Side-chain replacements in a nanobody directed at a UrcA family protein

The target was a UrcA family protein from a Xanthomonadales bacterium.

Target sequence: MTSFRKLAACALLVPVLAMDASAQPLDPDPVVLPLEARTCNLPNAPMRVPPDADFDLLAKAKPGIAEFQQDMLAYRACLDTAGKSDSLSDGNRVALTQAYNYSVEMEERIAEQFNIAVRNYKARQEEAQD

Starting nanobody, numbered sequentially: QVQLVESGGGLVQAGGSLRLACIASGRTSSIATMAWFRQAPGKEREFVAAISLLSGKTYYGESVKGRFTISRDNAKNTVYLQMNRLKPEDTAVYFCAASKTGLILIDEPDRYDFWGQGTQVTVSS

Here is the predicted structure of the unmutated complex.
Amino acid sequence: MTSFRKLAACALLVPVLAMDASAQPLDPDPVVLPLEARTCNLPNAPMRVPPDADFDLLAKAKPGIAEFQQDMLAYRACLDTAGKSDSLSDGNRVALTQAYNYSVEMEERIAEQFNIAVRNYKARQEEAQD
Amino acid sequence: QVQLVESGGGLVQAGGSLRLACIASGRTSSIATMAWFRQAPGKEREFVAAISLLSGKTYYGESVKGRFTISRDNAKNTVYLQMNRLKPEDTAVYFCAASKTGLILIDEPDRYDFWGQGTQVTVSS
């Protein structure tokens, strides 16, 4: 008998103590500005408006959202100016386009949330009057 | 400065279709949103539809959802309102409006910077 039955080596689950720092949560900020646009400032989001906001909250939020929209207009104008650089690489042109599109999506999402809250408030007022 | 001119209004029988056009001229590169409103006699101005010129997203008033379609022809600086299955209650003056900002408060006339003169739509029963 020349064959050894190897006992199954106990697979000790040795915890690997080396932490891999590559496993981060996905960053919700998908845009990195190129050097040509470093002076362009993405505005901070205005106060959140929940779908059940009452009149006082809607009235408080409205002027901040209007200011945010004007700041976004200025931000996109800044990006357009950066995009006119003759030295702009193809990679940086893509980055400017992504920054522009991100700003549009952010602004329109905030506007939609506010519009929904206003519509829901008006609907509650109509039910109360009936 | 932006000028808006509506066209395509007229008389149509109930169940019919009509297509409105709004031609923008002047400094149109500053416009972010275009919309249609309507006003029937003795009633307040009502939001009909809007389109973002930034994203192409469209928005509709509840009374027209599923029957009306807003669209843009970029080459002609024109926004259209296709109106299908028209009803007598659609009878109104239809106004084109434009704003320099995005779609916040799209159903409030006060946020629109530019207005056309209006075109009459009459739907007979």

All complex structures were predicted, and effects on binding were inferred from those models rather than measured.

(1) The first mutant combined L54F in CDR2 with G102L, I104L and L105E in CDR3. Originally, Leu54 lay against target Val104, Gly102 grazed target Gln69 and Glu107, Ile104 met Ile65, Gln69 and Phe114, and Leu105 met Lys62, Phe114, Asn115 and Val118. The combination was expected to enhance affinity greatly and became the template for further replacements. Phe54 additionally reached target Arg76 and Leu104 target Ala111, while Glu105 formed a salt bridge with Lys62. Leu102 packed against target Glu107 and Glu108 and made a backbone hydrogen bond to Gln69. Fuller packing and charge pairing probably helped, though no replacement was isolated.

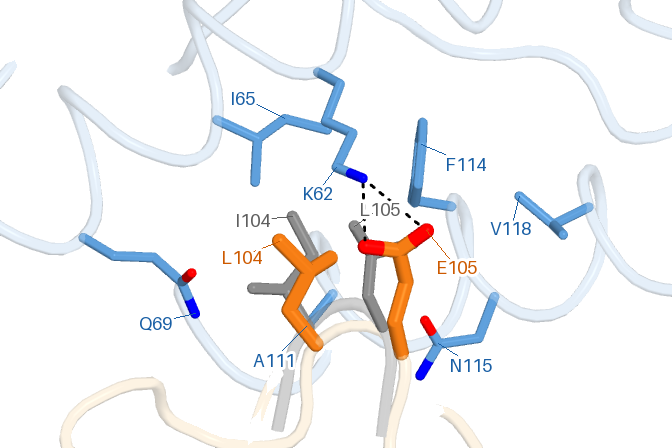
I104L and L105E near target Lys62, Ile65 and Phe114, with old side chains gray, new ones orange and target residues blue. The close-ups each come from a single predicted structure, whose polar contacts are dashed; the text counts only contacts that most of the models share.

(2) L104I altered the leucine touching target Ile65, Gln69, Ala111 and Phe114, and D107E lengthened an aspartate without a steady partner. A large reduction in affinity was expected. Glu107 paired with target Arg119, but Ile104 lost Gln69, and binder Leu103 and Glu105 lost their packing against target Glu108 and Phe114, respectively. Isoleucine's branching near the backbone may have unsettled the loop.

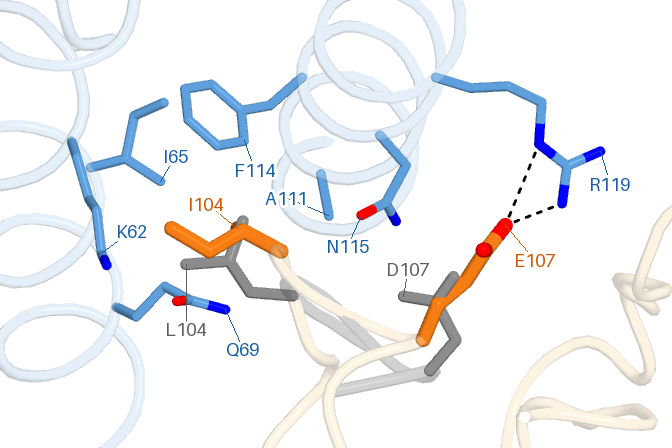
L104I and D107E with target Ile65, Phe114 and Arg119.

(3) S52A, F54R, S55G and Y59H were all in CDR2. Both serines had hydrogen-bonded to target Glu108, Phe54 had touched target Arg76 and Val104, and Tyr59 had brushed Glu112. This mutant was expected to reduce affinity sharply. It could not be placed reliably on the target, perhaps because both serine hydroxyls were gone or because Arg54 repelled Arg76.

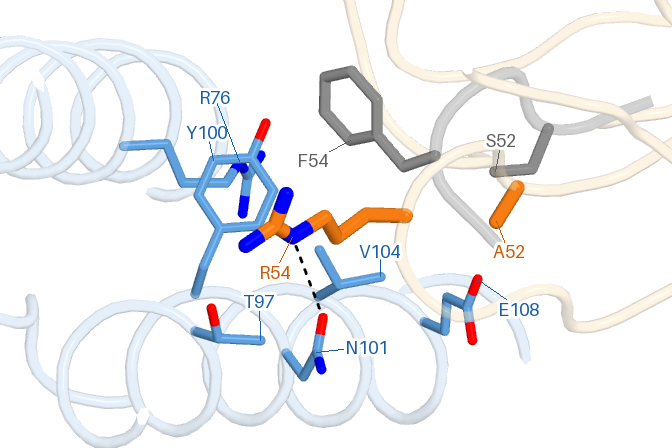
F54R and S52A with target Arg76, Val104 and Glu108.

(4) S55G alone removed one of the hydroxyls bonded to target Glu108. Affinity was expected to fall steeply. Again no dependable binding arrangement emerged, suggesting that this hydrogen bond, or serine's lower flexibility relative to glycine, helped anchor CDR2.

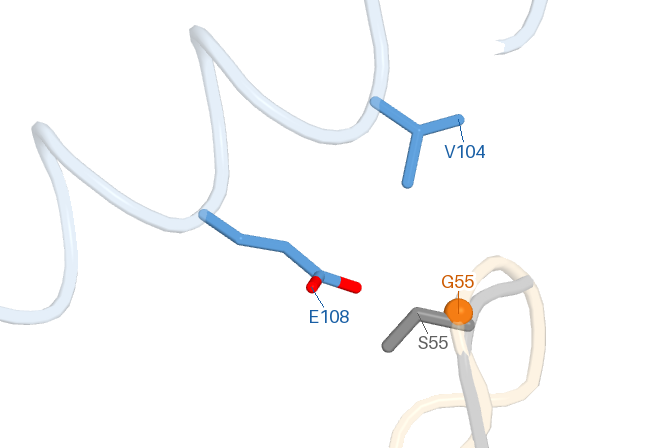
S55G near target Val104 and Glu108, with the mutant laid onto the template's pose.

(5) L104M and E105R replaced the leucine against target Ile65 and Phe114 and the glutamate paired with Lys62. The pair was expected to reduce affinity substantially. The position of the nanobody became uncertain. Putting a positive charge beside Lys62 was a plausible cause, although the flexible methionine may have contributed.

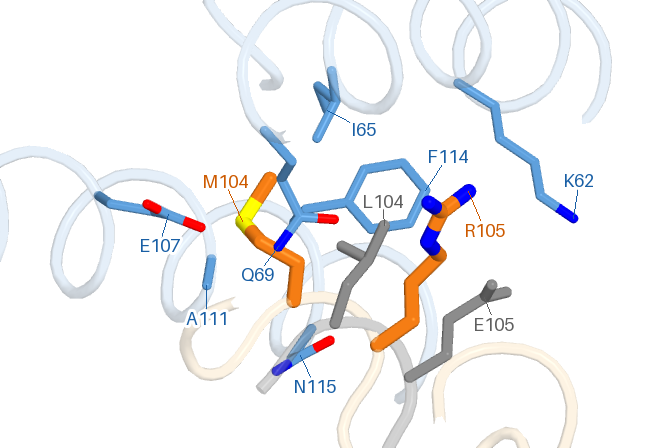
L104M and E105R with target Lys62, Ile65 and Phe114.

(6) F54L removed the ring lying on target Arg76 and Val104, and D107E again extended the unpartnered aspartate. Together they were expected to enhance affinity markedly, and this mutant became the template. Leu54 kept only target Val104, binder Glu107 formed a salt bridge with Arg119, and Tyr59 settled against Glu112. Glutamate's extra methylene probably brought its charge within reach, though the two effects were not separated. The result also cast suspicion on L104I in mutant 2.

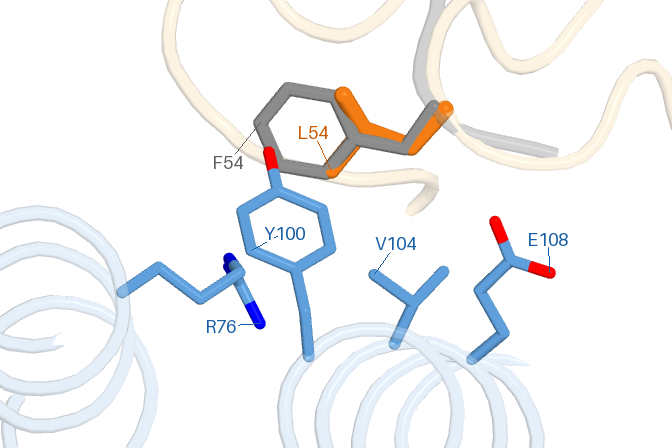
F54L with target Arg76, Tyr100, Val104 and Glu108.

(7) L104V shortened the side chain resting on target Ile65, Gln69, Ala111 and Phe114. The expected result was a large loss of affinity. Valine retained all four partners, but binder Tyr59 and Leu103 no longer packed against target Glu112 and Glu108. Like isoleucine, valine branches at the β-carbon, which may have seated the loop less well.

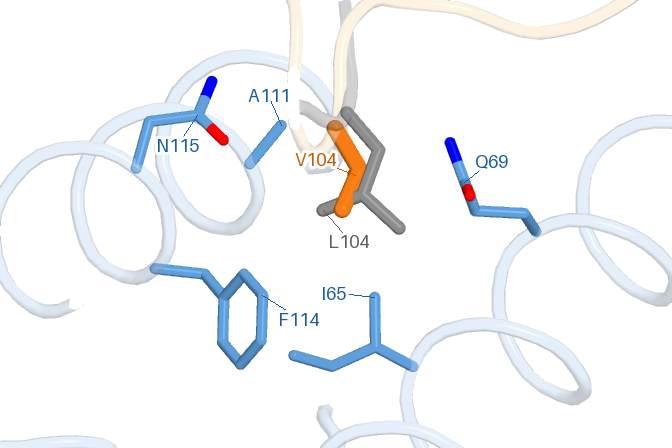
L104V with target Ile65, Gln69, Ala111 and Phe114.

(8) L102R replaced the leucine that packed against target Glu107 and Glu108 and bonded through its backbone to Gln69. It was expected to reduce affinity severely. Arginine paired with neither glutamate and only skimmed Gln69. The site apparently favored nonpolar packing along the glutamate side chains over an opposite charge.

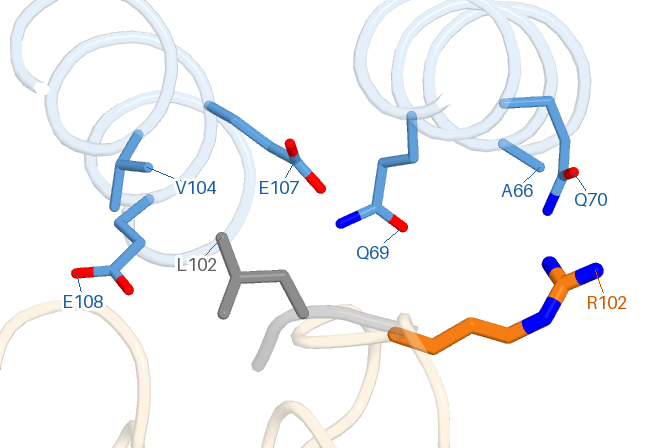
L102R with target Gln69, Glu107 and Glu108.

(9) R111G removed a CDR3 arginine that lay near the similarly charged target Lys62. Much lower affinity was expected. Gly111 had no steady partner, and the nanobody shifted. Ile106 gained contacts with target Asn115, but binder Tyr59, Leu103 and Glu105 lost packing. The arginine may have supported the loop's shape.

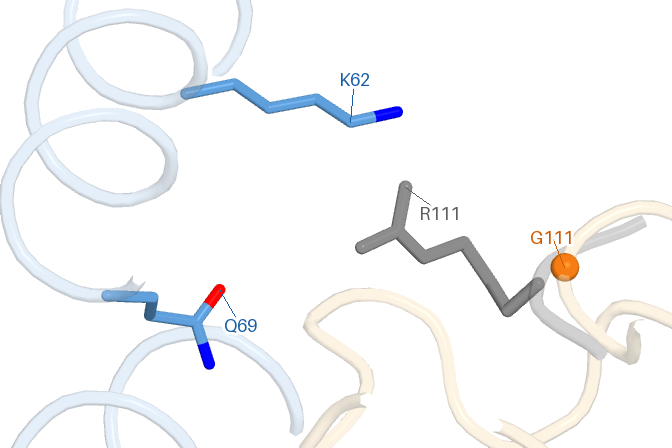
R111G with target Lys62 and Gln69.

(10) R111S exchanged the same arginine near Lys62 for a small polar residue. This too was expected to reduce affinity greatly. The nanobody moved again, with Lys57 reaching target Glu112 and Ile106 reaching Asn115, while Leu103 and Glu105 lost packing. Glycine's flexibility was therefore unlikely to explain mutant 9 alone; the arginine's presumed structural role seemed to outweigh any repulsion.

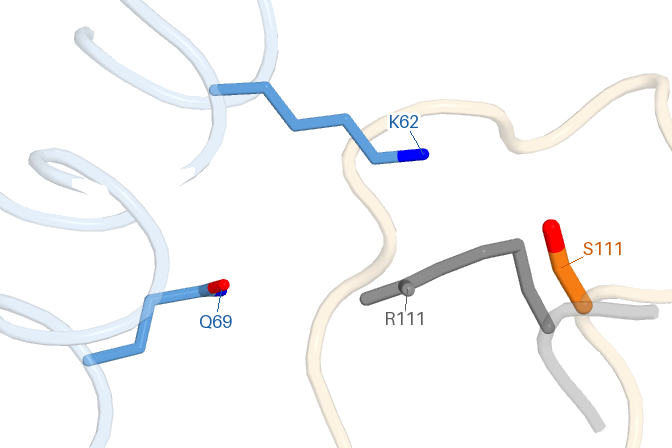
R111S with target Lys62 and Gln69.

(11) L102I substituted an isomer for the leucine contacting target Gln69, Glu107 and Glu108. A reduction in affinity was expected. Isoleucine kept the same packing partners and backbone hydrogen bond, so the contacts did not explain the difference.

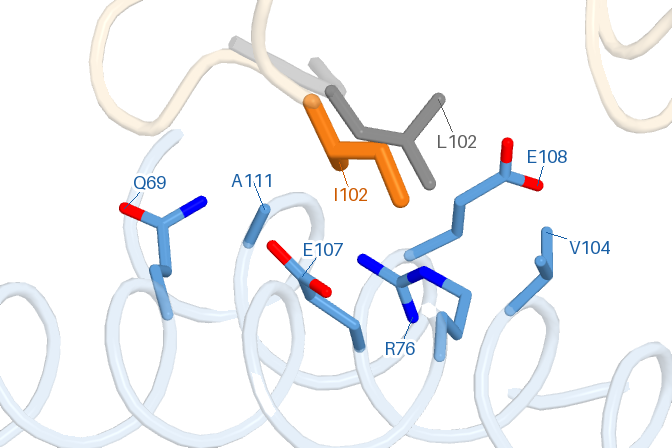
L102I with target Gln69, Glu107 and Glu108, the template being laid onto the mutant's pose.

(12) I106Y changed a CDR3 residue that had only grazed target Asn115. It was expected to enhance affinity and was carried into the template. Tyr106 packed against target Glu112, which binder Tyr59 relinquished, and hydrogen-bonded to both Glu112 and Arg119. Its long reach and hydroxyl, able to donate and accept hydrogen bonds, probably suited this charged pair.

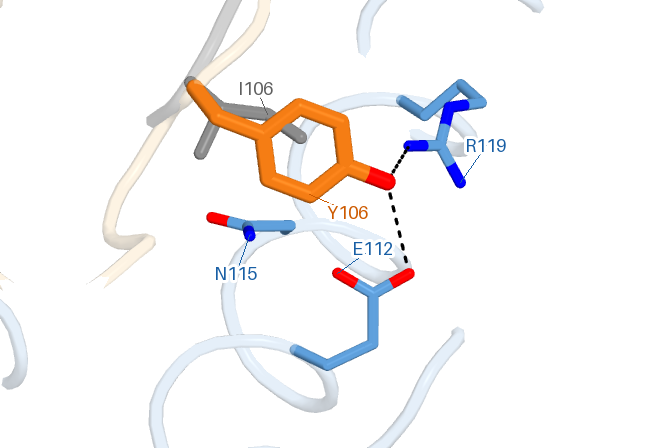
I106Y with target Glu112, Asn115 and Arg119.

(13) S52A, L102Q, L103Y and Y106W were introduced together. Ser52 had bonded to target Glu108, Leu102 and Leu103 had packed against it while their backbones bonded to Gln69 and Asn115, and Tyr106 had linked Glu112 and Arg119. Affinity was expected to drop sharply. No convincing complex was obtained. Disturbing three partners of target Glu108 may have been responsible, but the replacements could not be assessed individually.

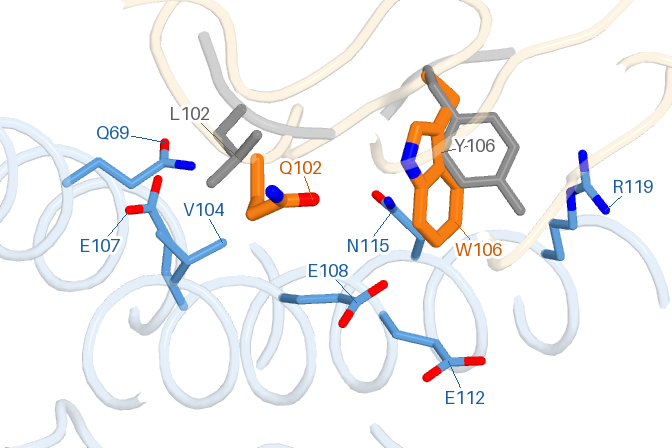
L102Q and Y106W with target Gln69, Glu108, Glu112 and Arg119.

(14) Y106L removed the ring and hydroxyl that engaged target Glu112 and Arg119. Affinity was expected to remain about the same, and the template kept tyrosine. Leu106 made only glancing contact with Asn115, but target Glu112 gained a salt bridge from binder Lys57 and a hydrogen bond and packing from Tyr59. These contacts may have compensated, so tyrosine did not appear essential.

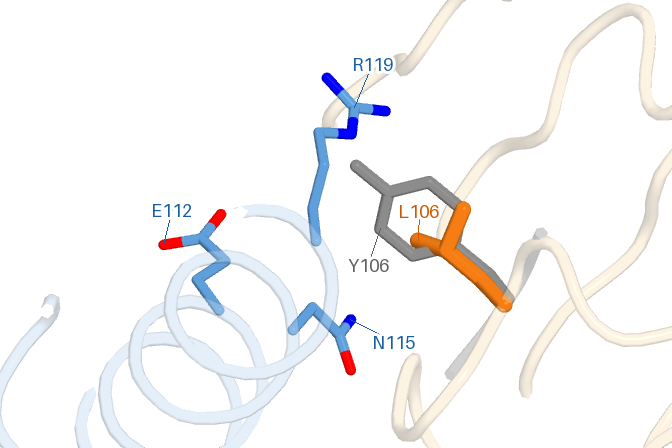
Y106L with target Glu112, Asn115 and Arg119.

(15) L104I and E107D altered the leucine now resting on target Ile65, Ala111 and Phe114 and the glutamate paired with Arg119. They were expected to reduce affinity considerably. Ile104 kept those three partners, but Asp107 lost the salt bridge and Tyr106 lost target Glu112. The shorter acid and the β-branched side chain may both have contributed.

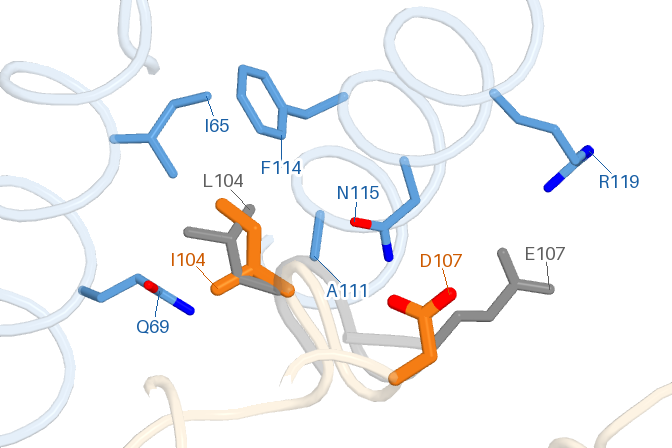
L104I and E107D with target Ile65, Ala111, Phe114 and Arg119.

Mutant 12 was the best design overall, with a confidently modelled interface and much higher expected affinity than the starting nanobody. It retained G102L, I104L, L105E, I106Y and D107E, while position 54 had returned to leucine.

Final sequence: QVQLVESGGGLVQAGGSLRLACIASGRTSSIATMAWFRQAPGKEREFVAAISLLSGKTYYGESVKGRFTISRDNAKNTVYLQMNRLKPEDTAVYFCAASKTLLLEYEEPDRYDFWGQGTQVTVSS

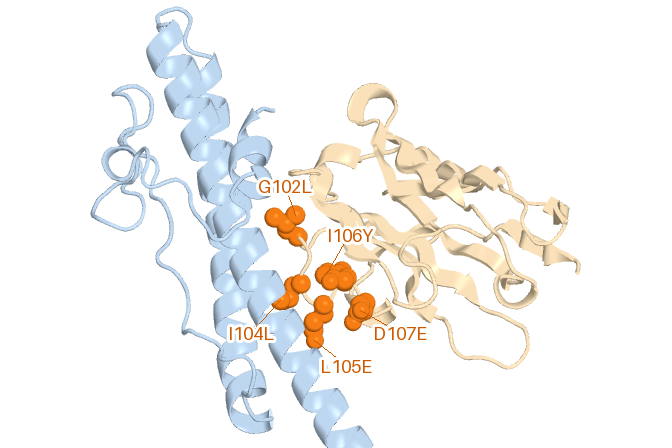
The final complex, with the target pale blue, the binder pale orange and side chains differing from the start shown as orange spheres.

The predictions favored a binder that gripped the target's helices mainly through CDR3. Leucine suited binder position 104, against target Ile65, Ala111 and Phe114, and position 102, along target Glu107 and Glu108, while the backbones at 102, 103 and 105 bonded to Gln69 and Asn115. Glutamates at binder positions 105, 107 and 108 complemented target Lys62, Arg119 and Lys122. Position 106 did better with tyrosine than isoleucine, although leucine served about as well when CDR2 engaged Glu112. Within CDR2, the favored designs kept serine hydroxyls at 52 and 55 for target Glu108 and a nonpolar residue at 54 for target Val104. The models argued against β-branched residues at binder 102 or 104, arginine at 102 and probably 105, glycine at 55, and exchanging binder Arg111 for a small residue, despite its nearness to a like charge.